# Recognition of an alpha-amylase surface by a helical minibinder

This site on an animal alpha-amylase presents nonpolar side chains, carried on strands and a helix, among charged groups and polar loops. A binder has to cover the oily surface while compensating the polar groups that it deprives of water.

The target sequence, possibly a single domain, is: MSSYNFSRNNGDQGPPSDDFGNTNSVSISNLTCTDRWICEHRWRQIYNMVGFRNTAKFEQVRKWWDNGNNQIAFGLGDKAFIAINNDNYNLSRILETALPAGRYCDVISGQLEKGRCTGKIIMVQSDGKVEVNIADTDEDPMIAIHINAKV

The 85-residue starting binder is: GRERFRVIFSFFRYIPGGDPFKKQIKRYDKKIEILKKLAKNGSSSYKKALKYYKKESKKLKIHFKKMKKVFDDYFEKEKKKEKKQ

The binder's first helix runs from target Asp140 across Met49 and Phe52 to Val61. Its second passes target Trp64, Ile72 and Asn86. All structures and outcomes here come from prediction and interface scoring, and none is confirmed by experiment. Each mutant is compared with the parent, the best design so far, and its substitutions are discarded unless it is superior.

## 1. Arg4→Pro + Phe21→Leu + Lys66→Arg

Predicted affinity is about unchanged. Pro4 forfeits the salt bridge to target Asp140, and the smaller Leu21 misses target Phe74. Arg66 trades a salt bridge with target Asp66 for hydrogen bonds to the target backbone at Gly68 and Asn69, which may compensate.

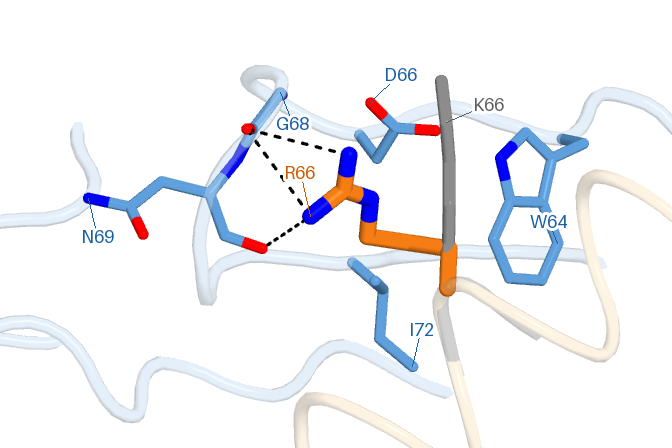
Lys66→Arg beside target Trp64, Asp66, Gly68 and Asn69, with the old side chain gray, the new orange and target residues blue. The close-ups each come from a single predicted structure, whose polar contacts are dashed; only those that persist from model to model count as bonds in the text.

## 2. Phe12→Met + Gln24→Arg + Lys66→Glu

A large predicted loss follows, and the binder cannot be placed reliably. In the parent, Phe12 covers target Met49, Phe52 and Ile82, while Gln24 hydrogen-bonds to the backbone of target Val61. Both interactions may suffer, and Glu66 could repel target Asp66, the former partner of the lysine.

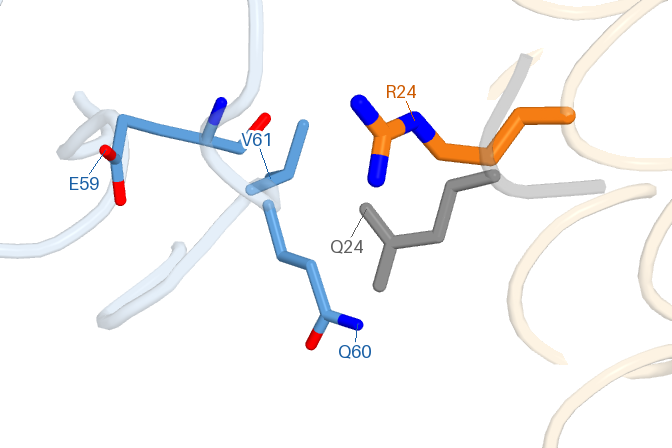
Gln24→Arg, overlaid on the parent's pose, near target Gln60 and Val61.

## 3. Arg4→Lys + Lys69→Met + Lys77→Tyr

This mutant is far inferior by the score. Lys4 pairs with target Glu139, abandoning arginine's contacts with target Gln45, Ile108 and Asp140. Tyr77 loses the hydrogen bonds to target Asn86, and peripheral Met69 finds no partner. The binder also shifts, obscuring each substitution's share.

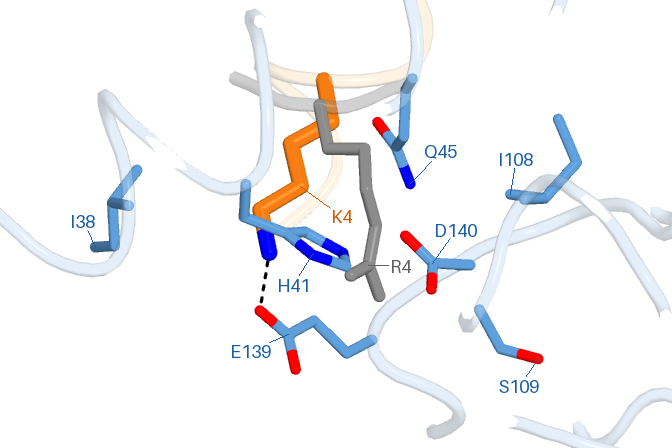
Arg4→Lys among target Gln45, Ile108, Glu139 and Asp140.

## 4. Pro20→Asp + Lys23→Tyr + Arg27→Lys

The score is essentially level. Charged Asp20 gives up proline's nonpolar packing against target Val61 and Leu76, and Lys27 makes no lasting contact. Tyr23 reaches target Phe58, an aromatic contact that may balance the account.

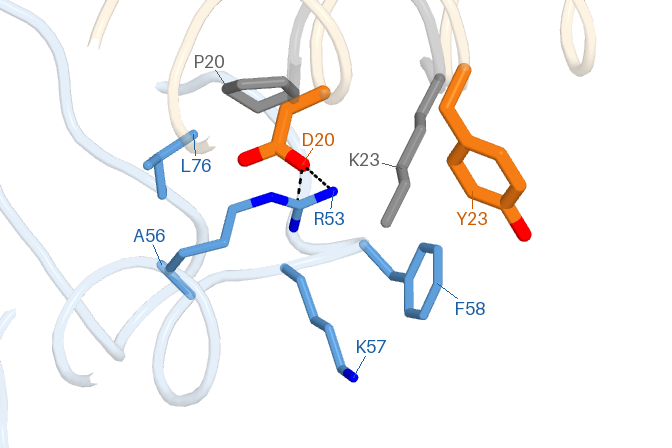
Pro20→Asp + Lys23→Tyr near target Phe58 and Leu76, with the parent overlaid on the new pose.

## 5. Arg4→Lys + Phe11→Met + Lys77→Ala

Predicted affinity holds steady. Lys4 now bridges target Glu139 and Asp140, while flexible Met11 preserves the nonpolar contacts with target Ile46 and Met49. Ala77 loses the hydrogen bonds to target Asn86, which appear dispensable in this setting.

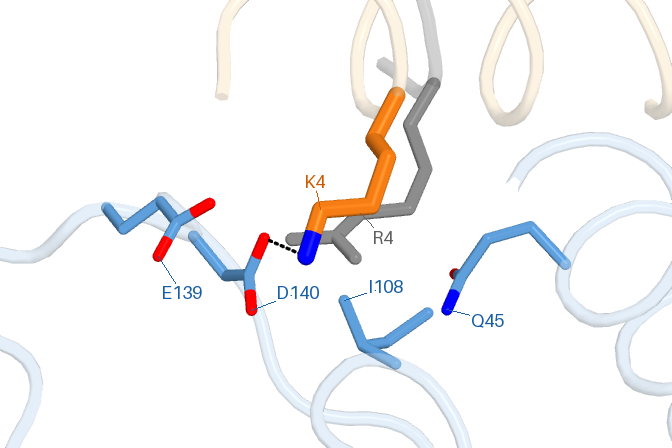
Arg4→Lys near target Glu139 and Asp140, with the parent overlaid on the new pose.

## 6. Arg4→Met + Lys23→Met + Val70→Asn

Predicted affinity falls steeply, and no dependable binding geometry emerges. Met4 cannot form a salt bridge with target Asp140, and binder Asn70 puts an amide where valine meets target Ile72. Either could be costly, whereas the parent's Lys23 only grazes the target.

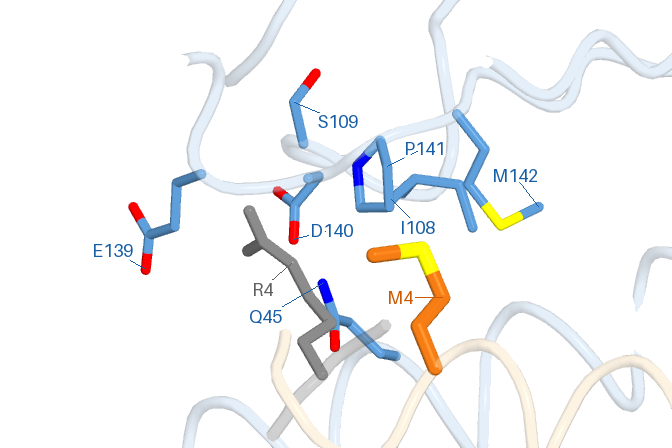
Arg4→Met beside target Gln45, Ile108 and Asp140.

## 7. Gly17→Val + His63→Phe + Lys77→Tyr

The predicted loss is large, leaving the arrangement of the complex uncertain. Phe63 removes polarity beside target Trp64, and Tyr77 replaces a hydrogen-bond donor to target Asn86. Gly17 has no regular partner, but valine could restrict the backbone there.

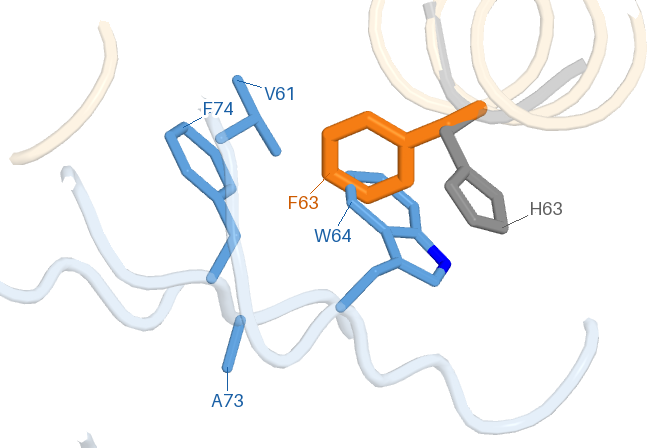
His63→Phe, overlaid on the parent's pose, near target Val61 and Trp64.

## 8. Phe11→Ile + Pro20→Ile + Val70→Thr

Predicted affinity decreases. Ile11 loses target Met49, and Ile20 leaves target Val61 for Ala56 and Lys57. Thr70 keeps target Ile72 and adds a backbone hydrogen bond to target Asn86, apparently too little to offset the altered packing.

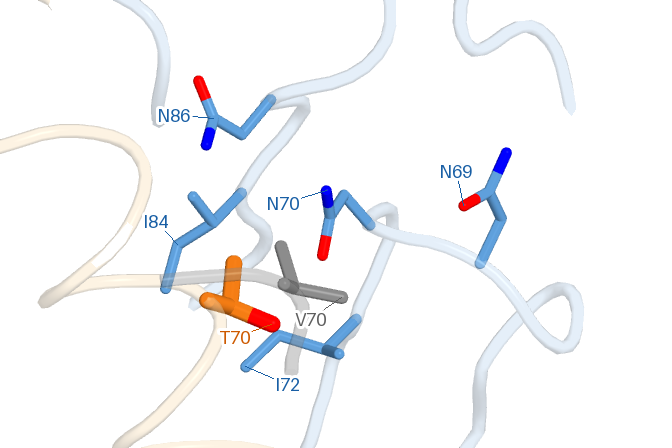
Val70→Thr beside target Asn70, Ile72 and Asn86.

## 9. Phe12→Trp + Pro16→Asn + Tyr74→Ser

No appreciable change is predicted. Bulky Trp12 disengages from the nonpolar patch, Ser74 loses target Pro141, and position 16 remains unengaged. The shifted binder may compensate elsewhere, bringing Val7 against target Ile108 and Ser10 against target Met49.

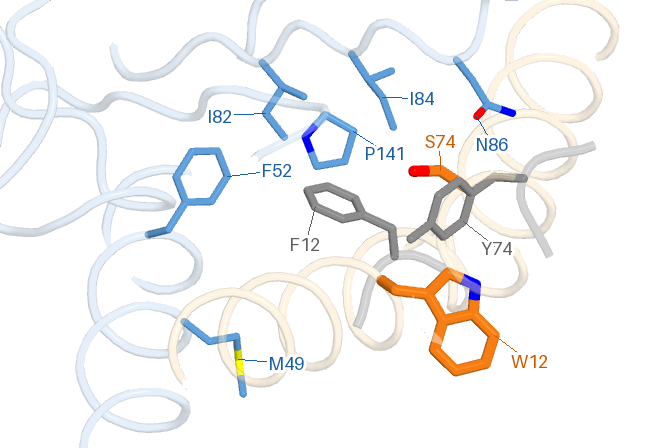
Phe12→Trp + Tyr74→Ser with target Met49, Phe52, Asn86 and Pro141.

## 10. Arg4→Asn + Ile8→Leu + His63→Asn

Mutant and parent score about alike. Asn4 loses the salt bridge to target Asp140, and Leu8 only brushes target Met49 and Met142. Asn63 adds a hydrogen bond to target Trp64, possibly offsetting these losses.

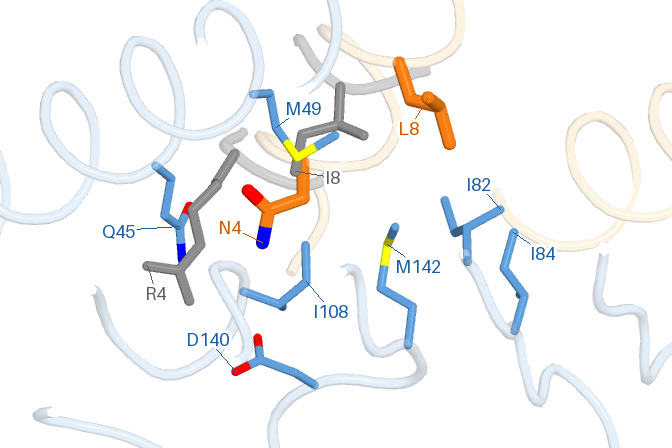
Arg4→Asn + Ile8→Leu near target Gln45 and Met142, with the parent overlaid on the new pose.

## 11. Arg2→Lys + Asp19→Glu + His63→Asn

Predicted affinity rises, and this mutant becomes the parent. Glu19, one methylene longer than the unengaged aspartate, forms a salt bridge with target Arg53. Asn63 again hydrogen-bonds to target Trp64, while Lys2 merely skims target Glu139. The two new polar interactions plausibly contribute, although neither is isolated and the first helix also repacks.

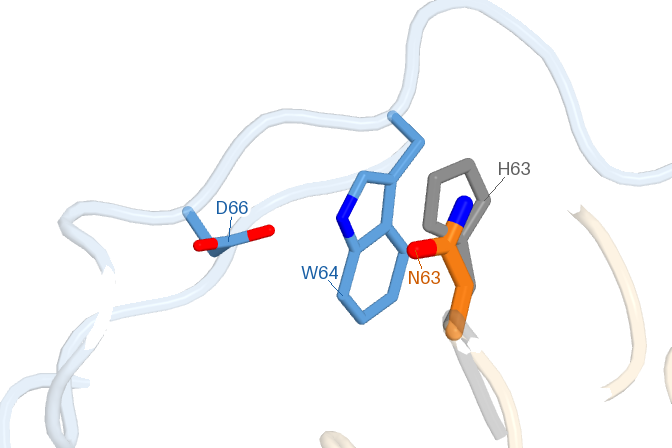
His63→Asn beside target Trp64 and Asp66.

## 12. Ile15→His + Pro16→Val + Lys77→Arg

Superior by the score, this mutant is the new parent. His15 lies against target Arg53, where Ile15 had lost contact. Val16 keeps only target Phe52 of proline's recently acquired partners, and Arg77 retains hydrogen bonding to target Asn86. The benefit may come from repositioning, which returns Arg4 to its salt bridge with target Asp140 and Ile8 to target Ile108.

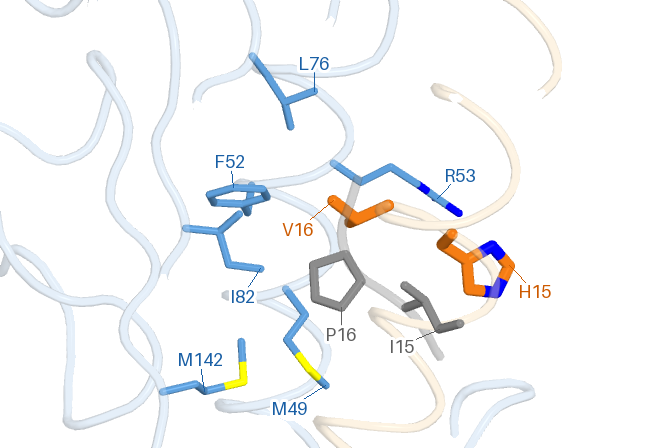
Ile15→His + Pro16→Val near target Met49, Phe52 and Arg53.

## 13. Arg4→Lys + Val7→Pro + Lys23→Arg

The result is a predicted loss. Lys4 exchanges arginine's network for target Glu139, and Ile8 and Phe12 both lose target Ile108. Pro7, lacking a backbone NH, may distort the first helix. A new hydrogen bond from Arg23 to the backbone of target Lys57 seems insufficient compensation.

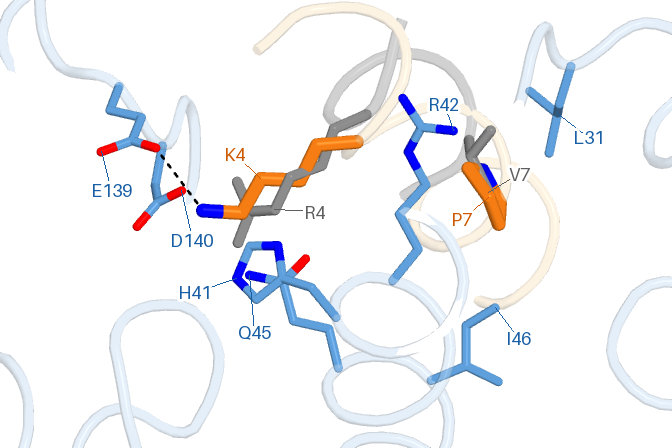
Arg4→Lys + Val7→Pro near target Ile46, Glu139 and Asp140.

## 14. Phe5→Trp + Gln24→Ala + Arg77→Pro

Predicted affinity decreases sharply. Trp5 adds packing against target Ile108 and a hydrogen bond to the backbone of target Glu139. However, Ala24 releases target Gln60 and Val61, and Pro77 releases target Asn86. These losses, perhaps with helix strain from proline, probably outweigh the additions.

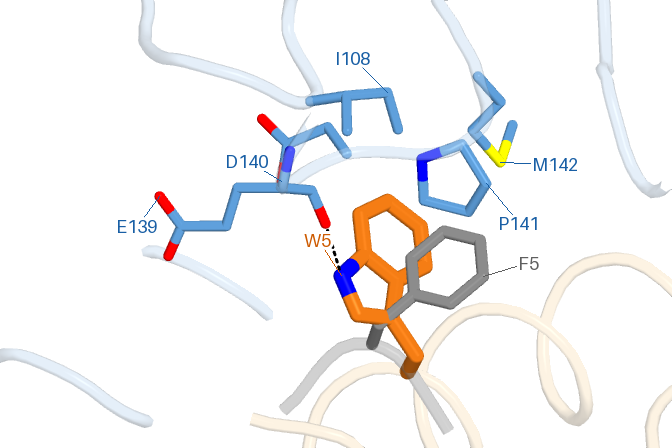
Phe5→Trp among target Ile108, Glu139, Pro141 and Met142.

## 15. Val7→Pro + Asn63→Asp + Arg77→Glu

By the score, the mutant is inferior. Asp63 keeps the hydrogen bond to target Trp64 but brings negative charge close to target Asp66, a likely penalty. Glu77 loses target Asn86, and Pro7 scarcely reaches target Ile46.

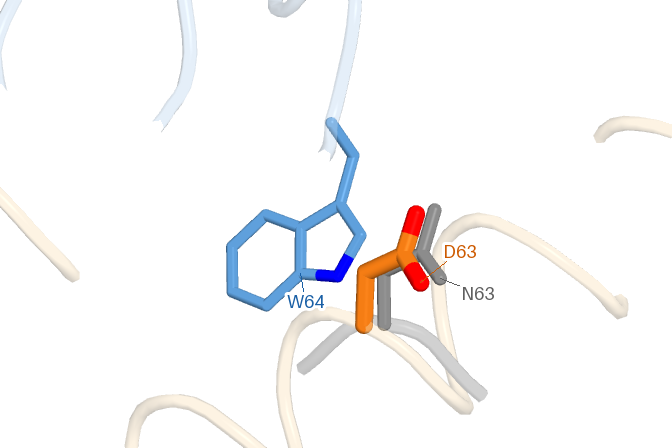
Asn63→Asp beside target Trp64.

## 16. Phe9→Ala + Phe12→Trp + Arg77→Tyr

These substitutions bring a large predicted loss. Trp12 retains all of phenylalanine's partners, so suspicion falls more on the other two. Ala9 no longer reaches target Ile84 and Met142, and Tyr77 drops the hydrogen bond to target Asn86.

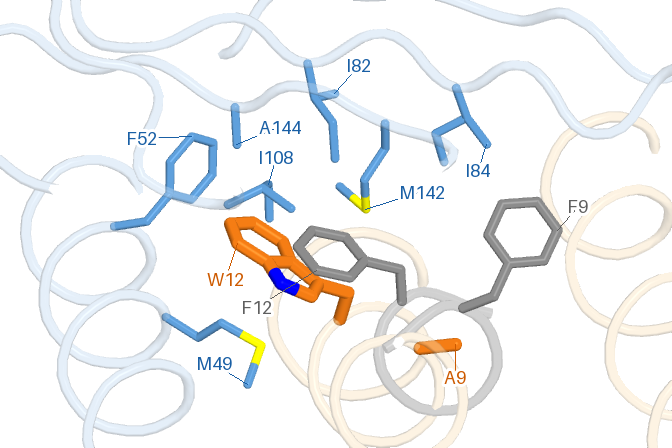
Phe9→Ala + Phe12→Trp with target Phe52, Ile82, Ile84 and Met142.

## 17. Phe9→Met + Phe11→Met + Phe12→Ser

Predicted affinity hardly moves. Met9 keeps target Ile84 and Met11 keeps target Met49, but small, polar Ser12 surrenders nearly all of phenylalanine's extensive packing. Although Arg4 gains a salt bridge to target Glu139, the contacts do not readily explain such tolerance.

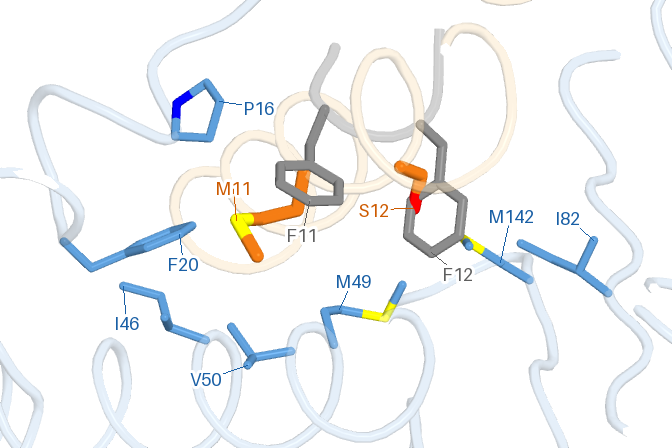
Phe11→Met + Phe12→Ser near target Ile46, Met49 and Met142.

## 18. Arg4→Lys + Val7→Pro + Tyr74→Phe

Predicted affinity falls. Lys4 and Pro7 settle against target Arg42, the salt bridge to target Asp140 disappears, and Phe12 loses target Phe52 and Ile108. Binder Phe74 still meets target Asn86, suggesting that the cost arises in the first helix.

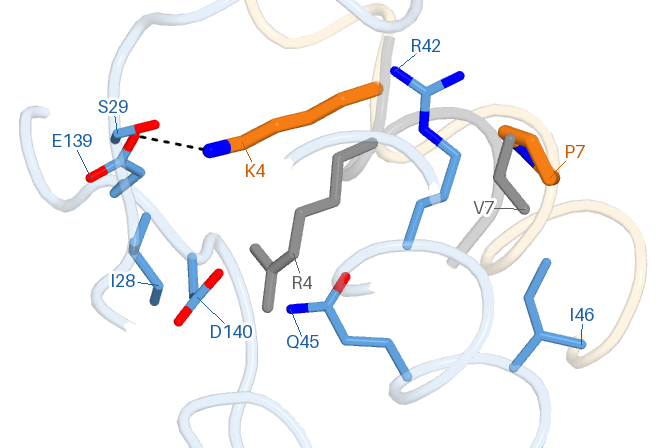
Arg4→Lys + Val7→Pro near target Arg42, Gln45 and Asp140.

## 19. Val7→Lys + Ile8→Leu + Arg77→Lys

This combination is inferior by the score. Leu8 preserves packing with target Met49 and Ile108, and Lys77 hydrogen-bonds to target Asn86. The likeliest liability is Lys7, which replaces an unengaged valine with positive charge beside target Arg42.

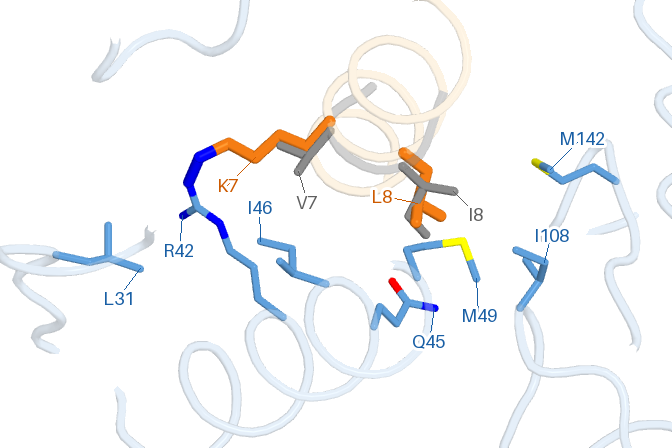
Val7→Lys + Ile8→Leu near target Arg42, Met49 and Ile108.

## What the site favors

The best design overall is mutant 12, which carries Arg2→Lys + Ile15→His + Pro16→Val + Asp19→Glu + His63→Asn + Lys77→Arg relative to the start and has a confidently predicted interface.

Its sequence is: GKERFRVIFSFFRYHVGGEPFKKQIKRYDKKIEILKKLAKNGSSSYKKALKYYKKESKKLKINFKKMKKVFDDYFEREKKKEKKQ

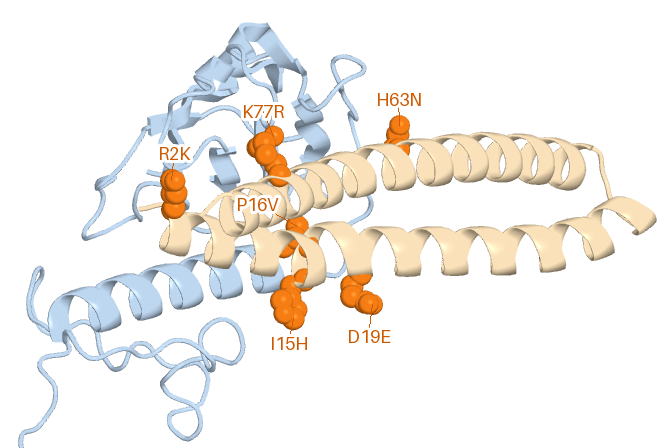
The final complex, with the target pale blue, the binder pale orange and side chains that differ from the start as orange spheres.

The predictions favor a nonpolar center with polar groups around it. Binder Phe5, Ile8, Phe9, Phe11, Phe12 and Val16 cover the patch around target Met49, Phe52, Ile108 and Met142, while Phe21 and Met67 meet target Trp64 and Phe74. Aromatic rings are not obligatory throughout, since methionines at 9 and 11 with serine at 12 are tolerated together.

Around this center, the favored binder offers arginine at 4 to target Asp140, histidine at 15 to target Arg53, glutamine at 24 to the backbone of target Val61, a neutral amide at 63 to target Trp64, and basic side chains at 66 and 77 to target Asp66 and Asn86. Glu19 is retained, although its salt bridge does not persist.

The predictions disfavor proline at binder position 7, like charges beside target Arg42 or Asp66, polar replacements for binder Val70, removal of Gln24, and tyrosine at 77. Each of these occurs only alongside other substitutions, so its individual cost remains an inference.